# Tuning a nanobody against a bacterial tyrosine phosphatase

The starting design was a 112-residue nanobody that sat with its CDR2 and neighbouring framework against a loop-rich face of a protein-tyrosine-phosphatase from Campylobacterales. All structures here were predicted, and each outcome reflects a computed rating of the interface rather than a measurement.

Target: MKSIIFVCLGNICRSSLAEGVANQRVKELGLNVKIESAGLSRYHNGEAPCALSQEIAKKHGLDISHQISQHTSEFDLGSFDLVVALDESNKKELLSMGLSNVKKLGDFGFGGKGVADLYYEPHKEEEVWEMVSVGVEKILEEMF

Starting nanobody: EVQLVESGGGLVQAGGSLRLSCVASGIIISDNMMAWYRQPPGNERDWVATIYKDKIRYADSVKGRFTVSRDNAKNTLYLQMNSLEPEDTATYYCWDKDNQIWGQGTLVTVSS

Predicted structure:
């Protein structure tokens, strides 16, 4: 069984959304893939996904309201087939931990562009949805 | 075989209480992210509550009325439902996120 973990800073706006999109797509395609998400900071641990990410997901028929933010230390990141960073800062921190299995979501269809953090840029929700949904699709296409 | 089996549903008058159980077999749920969902007749399945380790979150519609607990010795998740309203009528499902397994559900009917 293949495994993917999405990693951003807080695990509330970006990686939480990516996990939801990936799980929905894996179910639609009948794939047997483990999908997780986590944050590089403990600041938001225990919190729900941010309201904007829940709203944009709901507009597209996706329910992520069940999620609880968790820190990357809950996982053995090196054991995943792919660790997906949401931006360059996330990727650099993950690489500094000695990981070799790290790619950015934006590498999959957006020239390596970082996914905007809706916590700080709430007006970019449609852009974030597009990048996440296309990126997840391309990741699954490359893995299968 | 891995299963989740809900029980405790039934018919109850508005203002009443019920306690639902979700018994897991074939897996240990003590540290899993577990959730309760409900599906009102003719509607989509709605999130009710999530428990992960010592953290619990509730949907706004049930806050203060519903309580989730877990008994690790019995490998069982509970949903205590108080001050029930007709809008709480639904089939209630437990879900293990870690194993991606749903129970078969238990019907709760709240009469006015």
């Amino acid at each position: 069984m293949k495994s993917i973990i999405f990693v951003c800073l807080g695990n509330i706006c970006r990686s939480s959304l990516a996990e939801g999109v990936a799980n929905q797509r894996v179910k639609e395609l009948g794939l047997n893939v483990k999908i997780e998400s986590a944050g590089l900071s403990r600041y938001h641990n225990g919190e729900a996904p941010c309201a904007l990410s829940q709203e944009i997901a709901k507009k597209h028929g996706l329910d992520i309201s069940h999620q609880i933010s968790q820190h990357t230390s809950e996982f053995d990141l090196g054991s995943f087939d792919l660790v997906v960073a949401l931006d360059e800062s996330n990727k650099k921190e993950l690489l500094s931990m000695g990981l070799s299995n790290v790619k950015k979501l934006g590498d999959f269809g957006f020239g390596g562009k970082g996914v905007a953090d809706l916590y700080y840029e709430p007006h970019k929700e449609e852009e974030v949805w597009e990048m996440v949904s296309v990126g997840v699709e391309k990741i699954l296409e490359e893995m299968f | 075989e891995v299963q989740l089996v809900e029980s405790g549903g039934g018919l109850v008058q508005a203002g009443g209480s019920l306690r639902l159980s979700c018994v897991a077999s074939g897996i240990i749920i003590s540290d899993n992210m577990m959730a309760w969902y409900r599906q009102p007749p003719g509607n989509e399945r709605d999130w009710v509550a999530t428990i992960y380790k010592d953290k619990i979150r509730y949907a706004d519609s049930v806050k203060g009325r519903f309580t989730v607990s877990r008994d690790n010795a019995k490998n069982t998740l509970y949903l205590q439902m108080n001050s029930l309203e007709p809008e709480d009528t639904a089939t209630y499902y437990c879900w293990d996120k870690d194993n991606q397994i749903w129970g078969q559900g238990t019907l709760v009917t709240v009469s006015s």

Residues are numbered sequentially along each chain, without an antibody scheme. The nanobody's Tyr37, Trp47, Thr50 and Trp95 surrounded the target's His66, while Thr50, Lys55 and Arg57 of CDR2 covered the target's Ile68. Also in CDR2, Tyr52 hydrogen-bonded to the target's Gln70, and Lys53 formed a salt bridge with its Glu74. From CDR3, Lys97 paired with the target's Glu19 and Glu36.

## 1. K55E and R57L

The first design replaced two positive CDR2 residues. Lys55 had rested on the target's Gly46 and Ile68, while Arg57 had lain against its Ala48 and Ile68 and hydrogen-bonded to the backbone of Ser65 and Gln67.

The result was a poorer predicted binder, so the starting design remained the running best. No reliable pose emerged. Leucine's side chain cannot donate hydrogen bonds, and glutamate may be unwelcome on a face bearing several acids, but the two effects could not be separated.

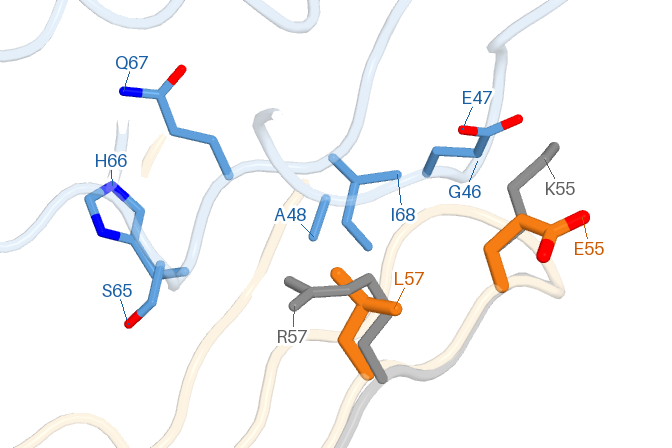
K55E and R57L are shown near the target's Gly46 to Ala48 and Ser65 to Ile68, with old side chains gray, new ones orange and target residues blue. Dashes in these pictures mark polar contacts in a single prediction; only those that persist from model to model count as bonds in the text.

## 2. T50S

Thr50 in CDR2 had hydrogen-bonded to the backbone of the target's His66 and touched both His66 and Ile68. Serine offered the same hydroxyl without the methyl group.

This was a better predicted binder and became the running best. Ser50 kept the hydrogen bond and the Ile68 contact, while the nanobody's Tyr37 and Arg57 newly reached the target's Asp63 and Glu47, respectively. Shedding the methyl may have let the surfaces settle closer.

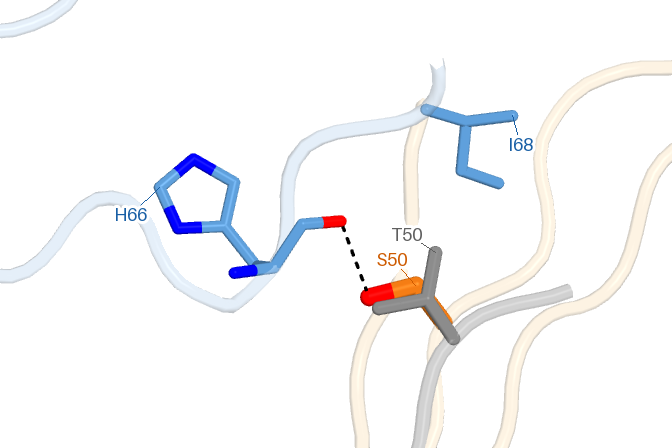
T50S is shown beside the target's His66 and Ile68.

## 3. M33L

In CDR1, flexible Met33 had leaned on the target's Ile68, and this design swapped it for the shorter, branched leucine.

It proved a far poorer predicted binder than the running best and was dropped. The nanobody could not be placed with confidence, so no contacts explained the loss. Leucine's shape may have fitted badly among these particular neighbours.

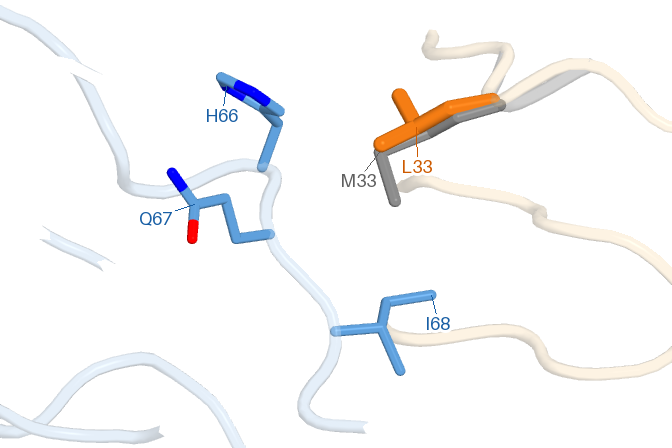
M33L is overlaid on the earlier pose, near the target's His66, Gln67 and Ile68.

## 4. Q100Y

Gln100 in CDR3, which had only grazed the target's Lys27, became tyrosine.

The mutation made a far poorer predicted binder, with no dependable pose, and was discarded. So faint a contact hardly accounts for that, though a rigid ring may have been too bulky beside the target's helix.

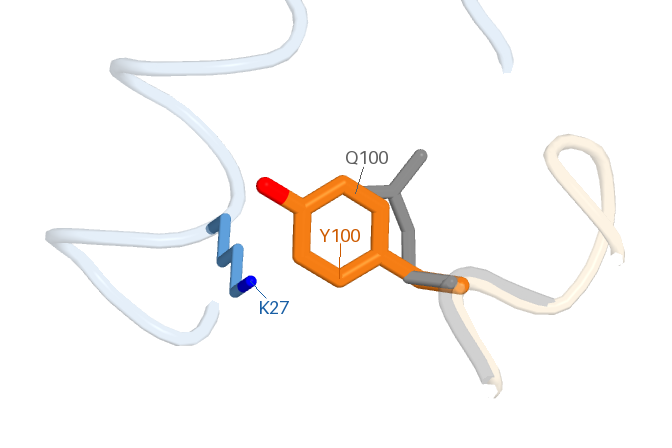
Q100Y is overlaid on the earlier pose, next to the target's Lys27.

## 5. R57V

In the running best, the nanobody's Arg57 stretched across the target's Gly46, Glu47, Ala48 and Ile68 and bonded to the backbone of Ser65 and Gln67. Here it alone was changed, to valine.

A far poorer predicted binder resulted, without a settled pose, and arginine stayed. Valine is short and nonpolar, so it probably could neither span the two target loops nor replace the hydrogen bonds.

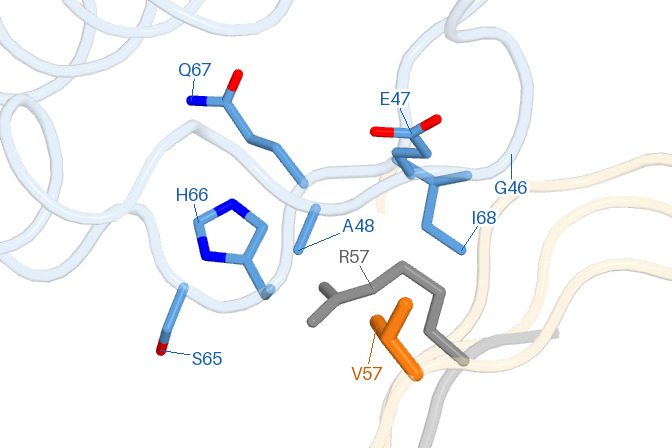
R57V is shown with the target's Gly46 to Ala48 and Ser65 to Ile68.

## 6. M33L, Y52F and K55R

Three nanobody residues changed together. Met33 had touched the target's Ile68, Tyr52 had rested on its Gln70, and Lys55 had contacted its Ile68 and formed a salt bridge with Glu74.

The combination was a better predicted binder, and all three mutations were carried forward. Phe52 still lay on Gln70, suggesting that the hydroxyl was dispensable. Arg55 gave up the salt bridge and lay against the target's Asn45 and Ile68, while Leu33 only brushed its His66, Gln67 and Ile68. The nanobody's Tyr37 lost its packing against Asp63.

M33L alone had been very costly, so its effect apparently depended on the residues at 52 and 55. Neither of those mutations was tried separately.

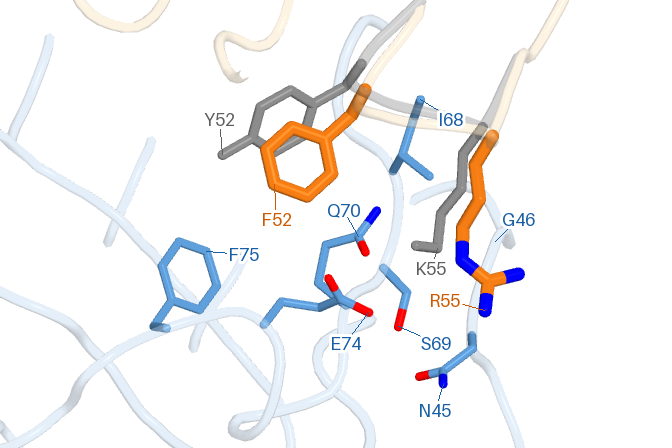
K55R and Y52F are shown among target residues including Asn45, Ile68, Gln70 and Glu74.

## 7. D98N

Asp98 in CDR3 had sat close to a like charge, the target's Glu36. Asparagine kept the shape and removed the charge.

This design was a far poorer predicted binder and was set aside. Relieving repulsion might have been expected to help, and with no trustworthy pose, the contacts did not explain why it failed.

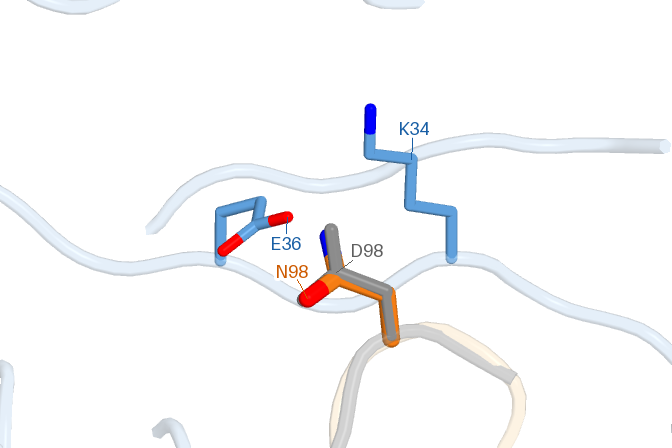
D98N is overlaid on the earlier pose, near the target's Lys34 and Glu36.

## 8. K53Q

The nanobody's Lys53 had held the target's Glu74 through a salt bridge and a hydrogen bond to its backbone. Glutamine offered a polar but neutral replacement.

The swap gave a far poorer predicted binder with an uncertain placement, so lysine was retained. Its charge, its reach or both probably mattered beside this acidic residue.

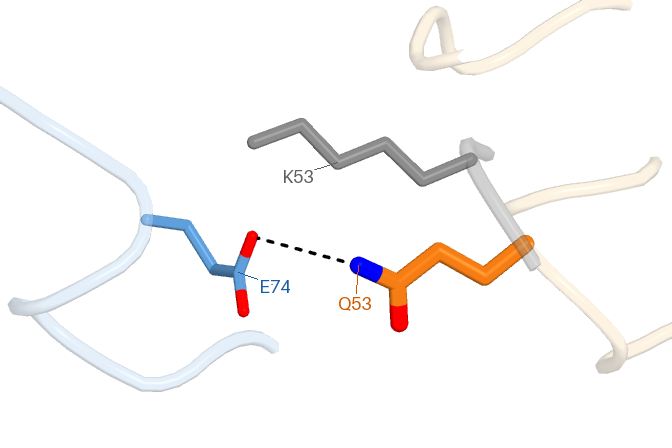
K53Q is shown beside the target's Glu74.

## 9. S50D

Aspartate replaced the nanobody's Ser50, which had bonded to the backbone of the target's His66 and touched Ile68.

The running best held, as this was a far poorer predicted binder that found no convincing pose. A carboxylate is costly to bury and normally cannot donate a hydrogen bond, which likely made it a bad match for a site where even threonine seemed large.

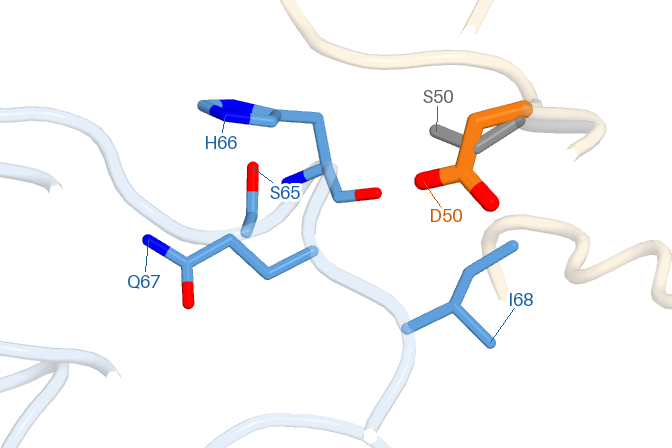
S50D is overlaid on the earlier pose, against the target's Ser65 to Ile68.

## 10. L33Q, K53Y and R57Y

This design put a polar residue in CDR1 and two rings in CDR2. Leu33 had skimmed the target's His66 to Ile68, Lys53 had paired with its Glu74, and Arg57 had contacted its Ala48, Ile68 and the backbone of Ser65 and Gln67.

Together the mutations made a far poorer predicted binder with no reliable pose, and none was kept. Losing two long, positive side chains was a plausible cause, though no single mutation could be blamed.

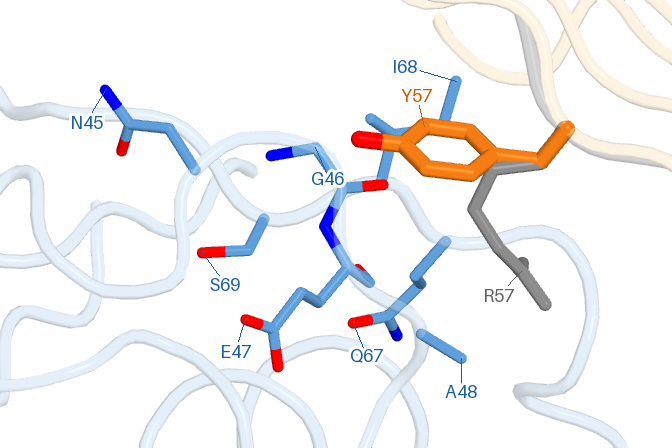
R57Y is overlaid on the earlier pose, near the target's Asn45 to Ala48 and Gln67 to Ser69.

## 11. K53S

Lys53, the nanobody's partner for the target's Glu74, was shortened to serine.

This too was a far poorer predicted binder and was rejected. Its placement was unresolved, but a small hydroxyl side chain presumably could not reach as far as lysine had.

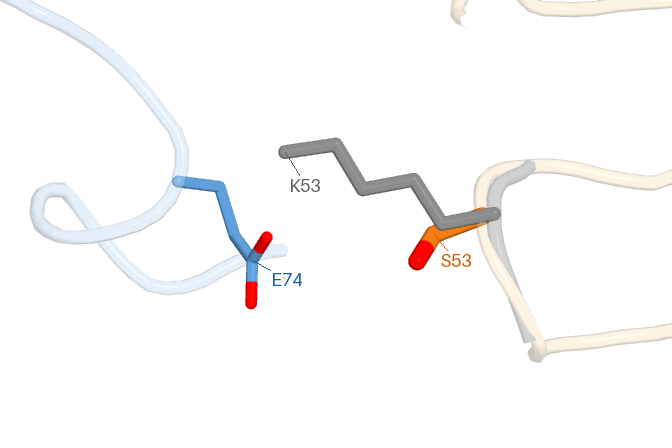
K53S is overlaid on the earlier pose, by the target's Glu74.

## 12. N32E

Asn32 in CDR1 had made no consistent contact with the target. Glutamate added length and a negative charge there.

The design was a better predicted binder and took over as the running best. Glu32 made no steady contact either, but the nanobody's Leu33 now pressed on the target's His66, and Phe52 reached its Phe75. Lys53 traded its salt bridge with Glu74 for packing against that residue. The benefit was presumably indirect, perhaps through a shift in the loops.

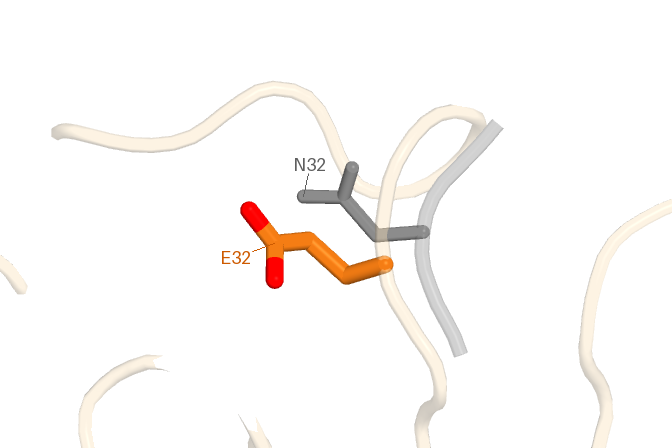
N32E is shown with no target residue close enough to draw.

## 13. D98N

The same mutation as in design 7 was made in the new running best. The nanobody's Asp98 still lay near the target's Glu36, but now also formed a salt bridge with its Lys34.

Again it yielded a far poorer predicted binder with no firm pose, and aspartate stayed. Attraction to Lys34 may have outweighed the repulsion, although that bridge had not been evident when the mutation first failed.

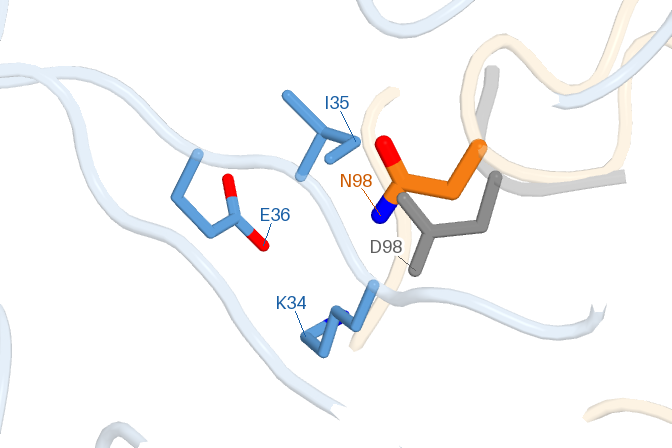
D98N is overlaid on the earlier pose, beside the target's Lys34, Ile35 and Glu36.

## 14. K53H

By now the nanobody's Lys53 simply rested against the target's Glu74. Histidine put a compact, mostly neutral ring in its place.

The variant was a far poorer predicted binder, could not be docked convincingly and was abandoned. With glutamine and serine also failing, the position seemed to need a long, positive side chain even without a modelled salt bridge.

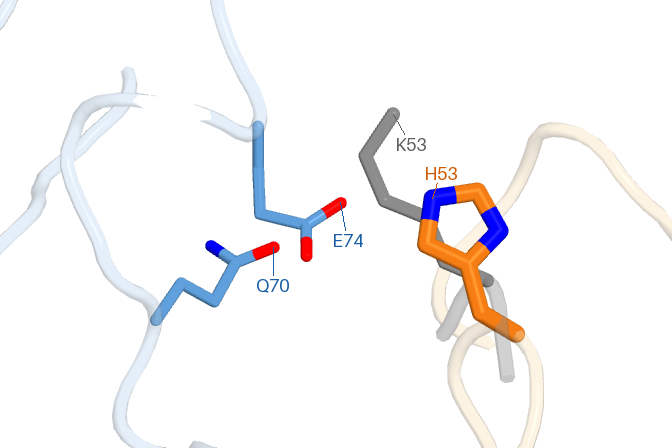
K53H is shown with the target's Gln70 and Glu74.

## 15. D54S and N99D

One negative charge left CDR2 and another entered CDR3. Asp54 had lacked any steady target contact, and Asn99 had only just reached the target's Lys27.

The pair produced a better predicted binder, the new running best. Ser54 still had no steady contact and Asp99 still grazed Lys27. Elsewhere, the nanobody's Lys53 gained contact with the target's Phe75, and Gln100 settled against its Asn23 and bonded to that residue's backbone. Asp99 may have drawn CDR3 toward Lys27, or losing Asp54 may have helped CDR2, but neither was isolated.

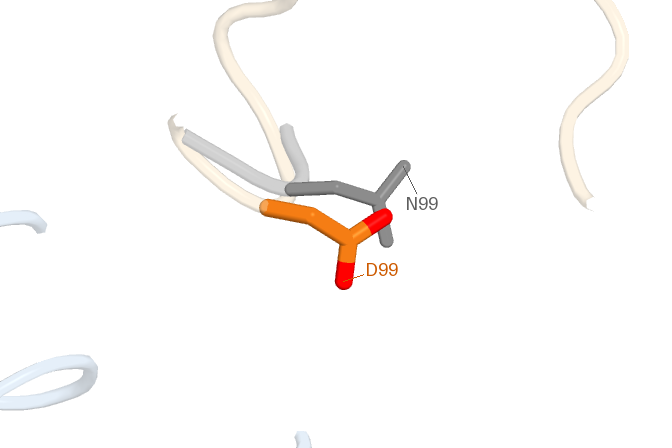
N99D is shown with no target residue near enough to draw.

## 16. S50Q and K97N

The nanobody's Ser50 had bonded to the target's His66 backbone and touched Ile68. Lys97 had bridged the target's Glu19 and Glu36 and bonded to the backbone of Ile35.

Replacing both left a far poorer predicted binder with no credible pose, and the running best stood. Glutamine may have crowded position 50, and asparagine could not supply lysine's salt bridges. Either might have been enough.

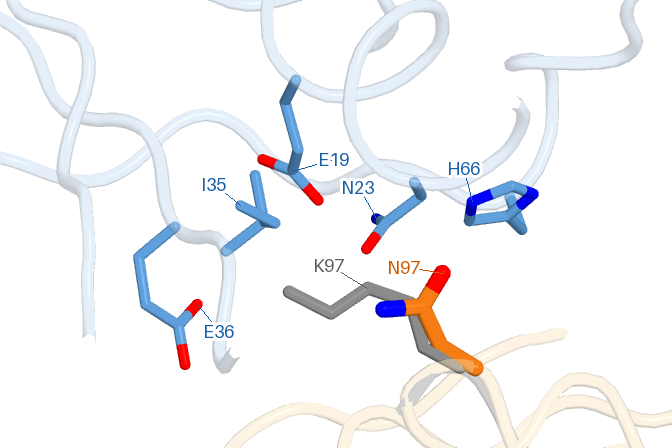
K97N is overlaid on the earlier pose, near target residues including Glu19, Ile35 and Glu36.

## What the target wants from a binder

Design 15 was the overall best, carrying N32E, M33L, T50S, Y52F, D54S, K55R and N99D. It was a far better predicted binder than the start, with a confidently modelled interface.

Final nanobody: EVQLVESGGGLVQAGGSLRLSCVASGIIISDELMAWYRQPPGNERDWVASIFKSRIRYADSVKGRFTVSRDNAKNTLYLQMNSLEPEDTATYYCWDKDDQIWGQGTLVTVSS

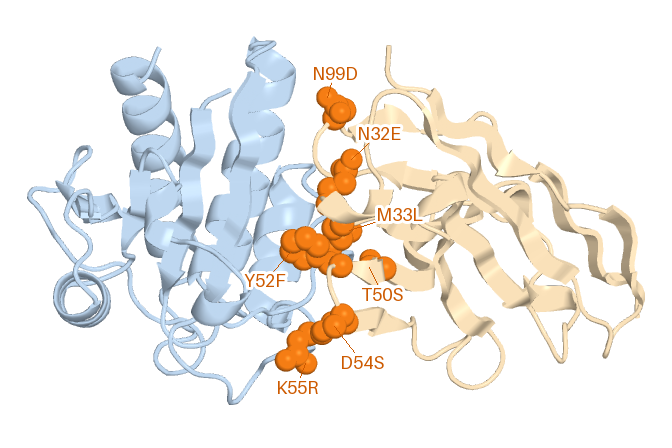
The final complex is shown with the target pale blue, the nanobody pale orange and side chains that differ from the start as orange spheres.

The predictions favor a binder that wraps the target's His66 and Ile68. That means a small hydroxyl at binder position 50 and a long hydrogen-bond donor, arginine, at 57. The nanobody's aromatic Tyr37, Trp47 and Trp95 flanked His66, though they were never varied. Leu33, Phe52 and Arg55 were favored as a set.

Around that core, the predictions favor lysine at 53 by the target's Glu74 and Phe75, and aspartate at 98 by its Lys34. Lysine at 97 suited the target's Glu19 and Glu36, although it was never changed alone. Positions with little direct contact, namely 32, 54 and 99, left room for gains.

They disfavor bulk or charge at 50, neutral replacements at 53, 57 or 98, and tyrosine in place of glutamine at 100.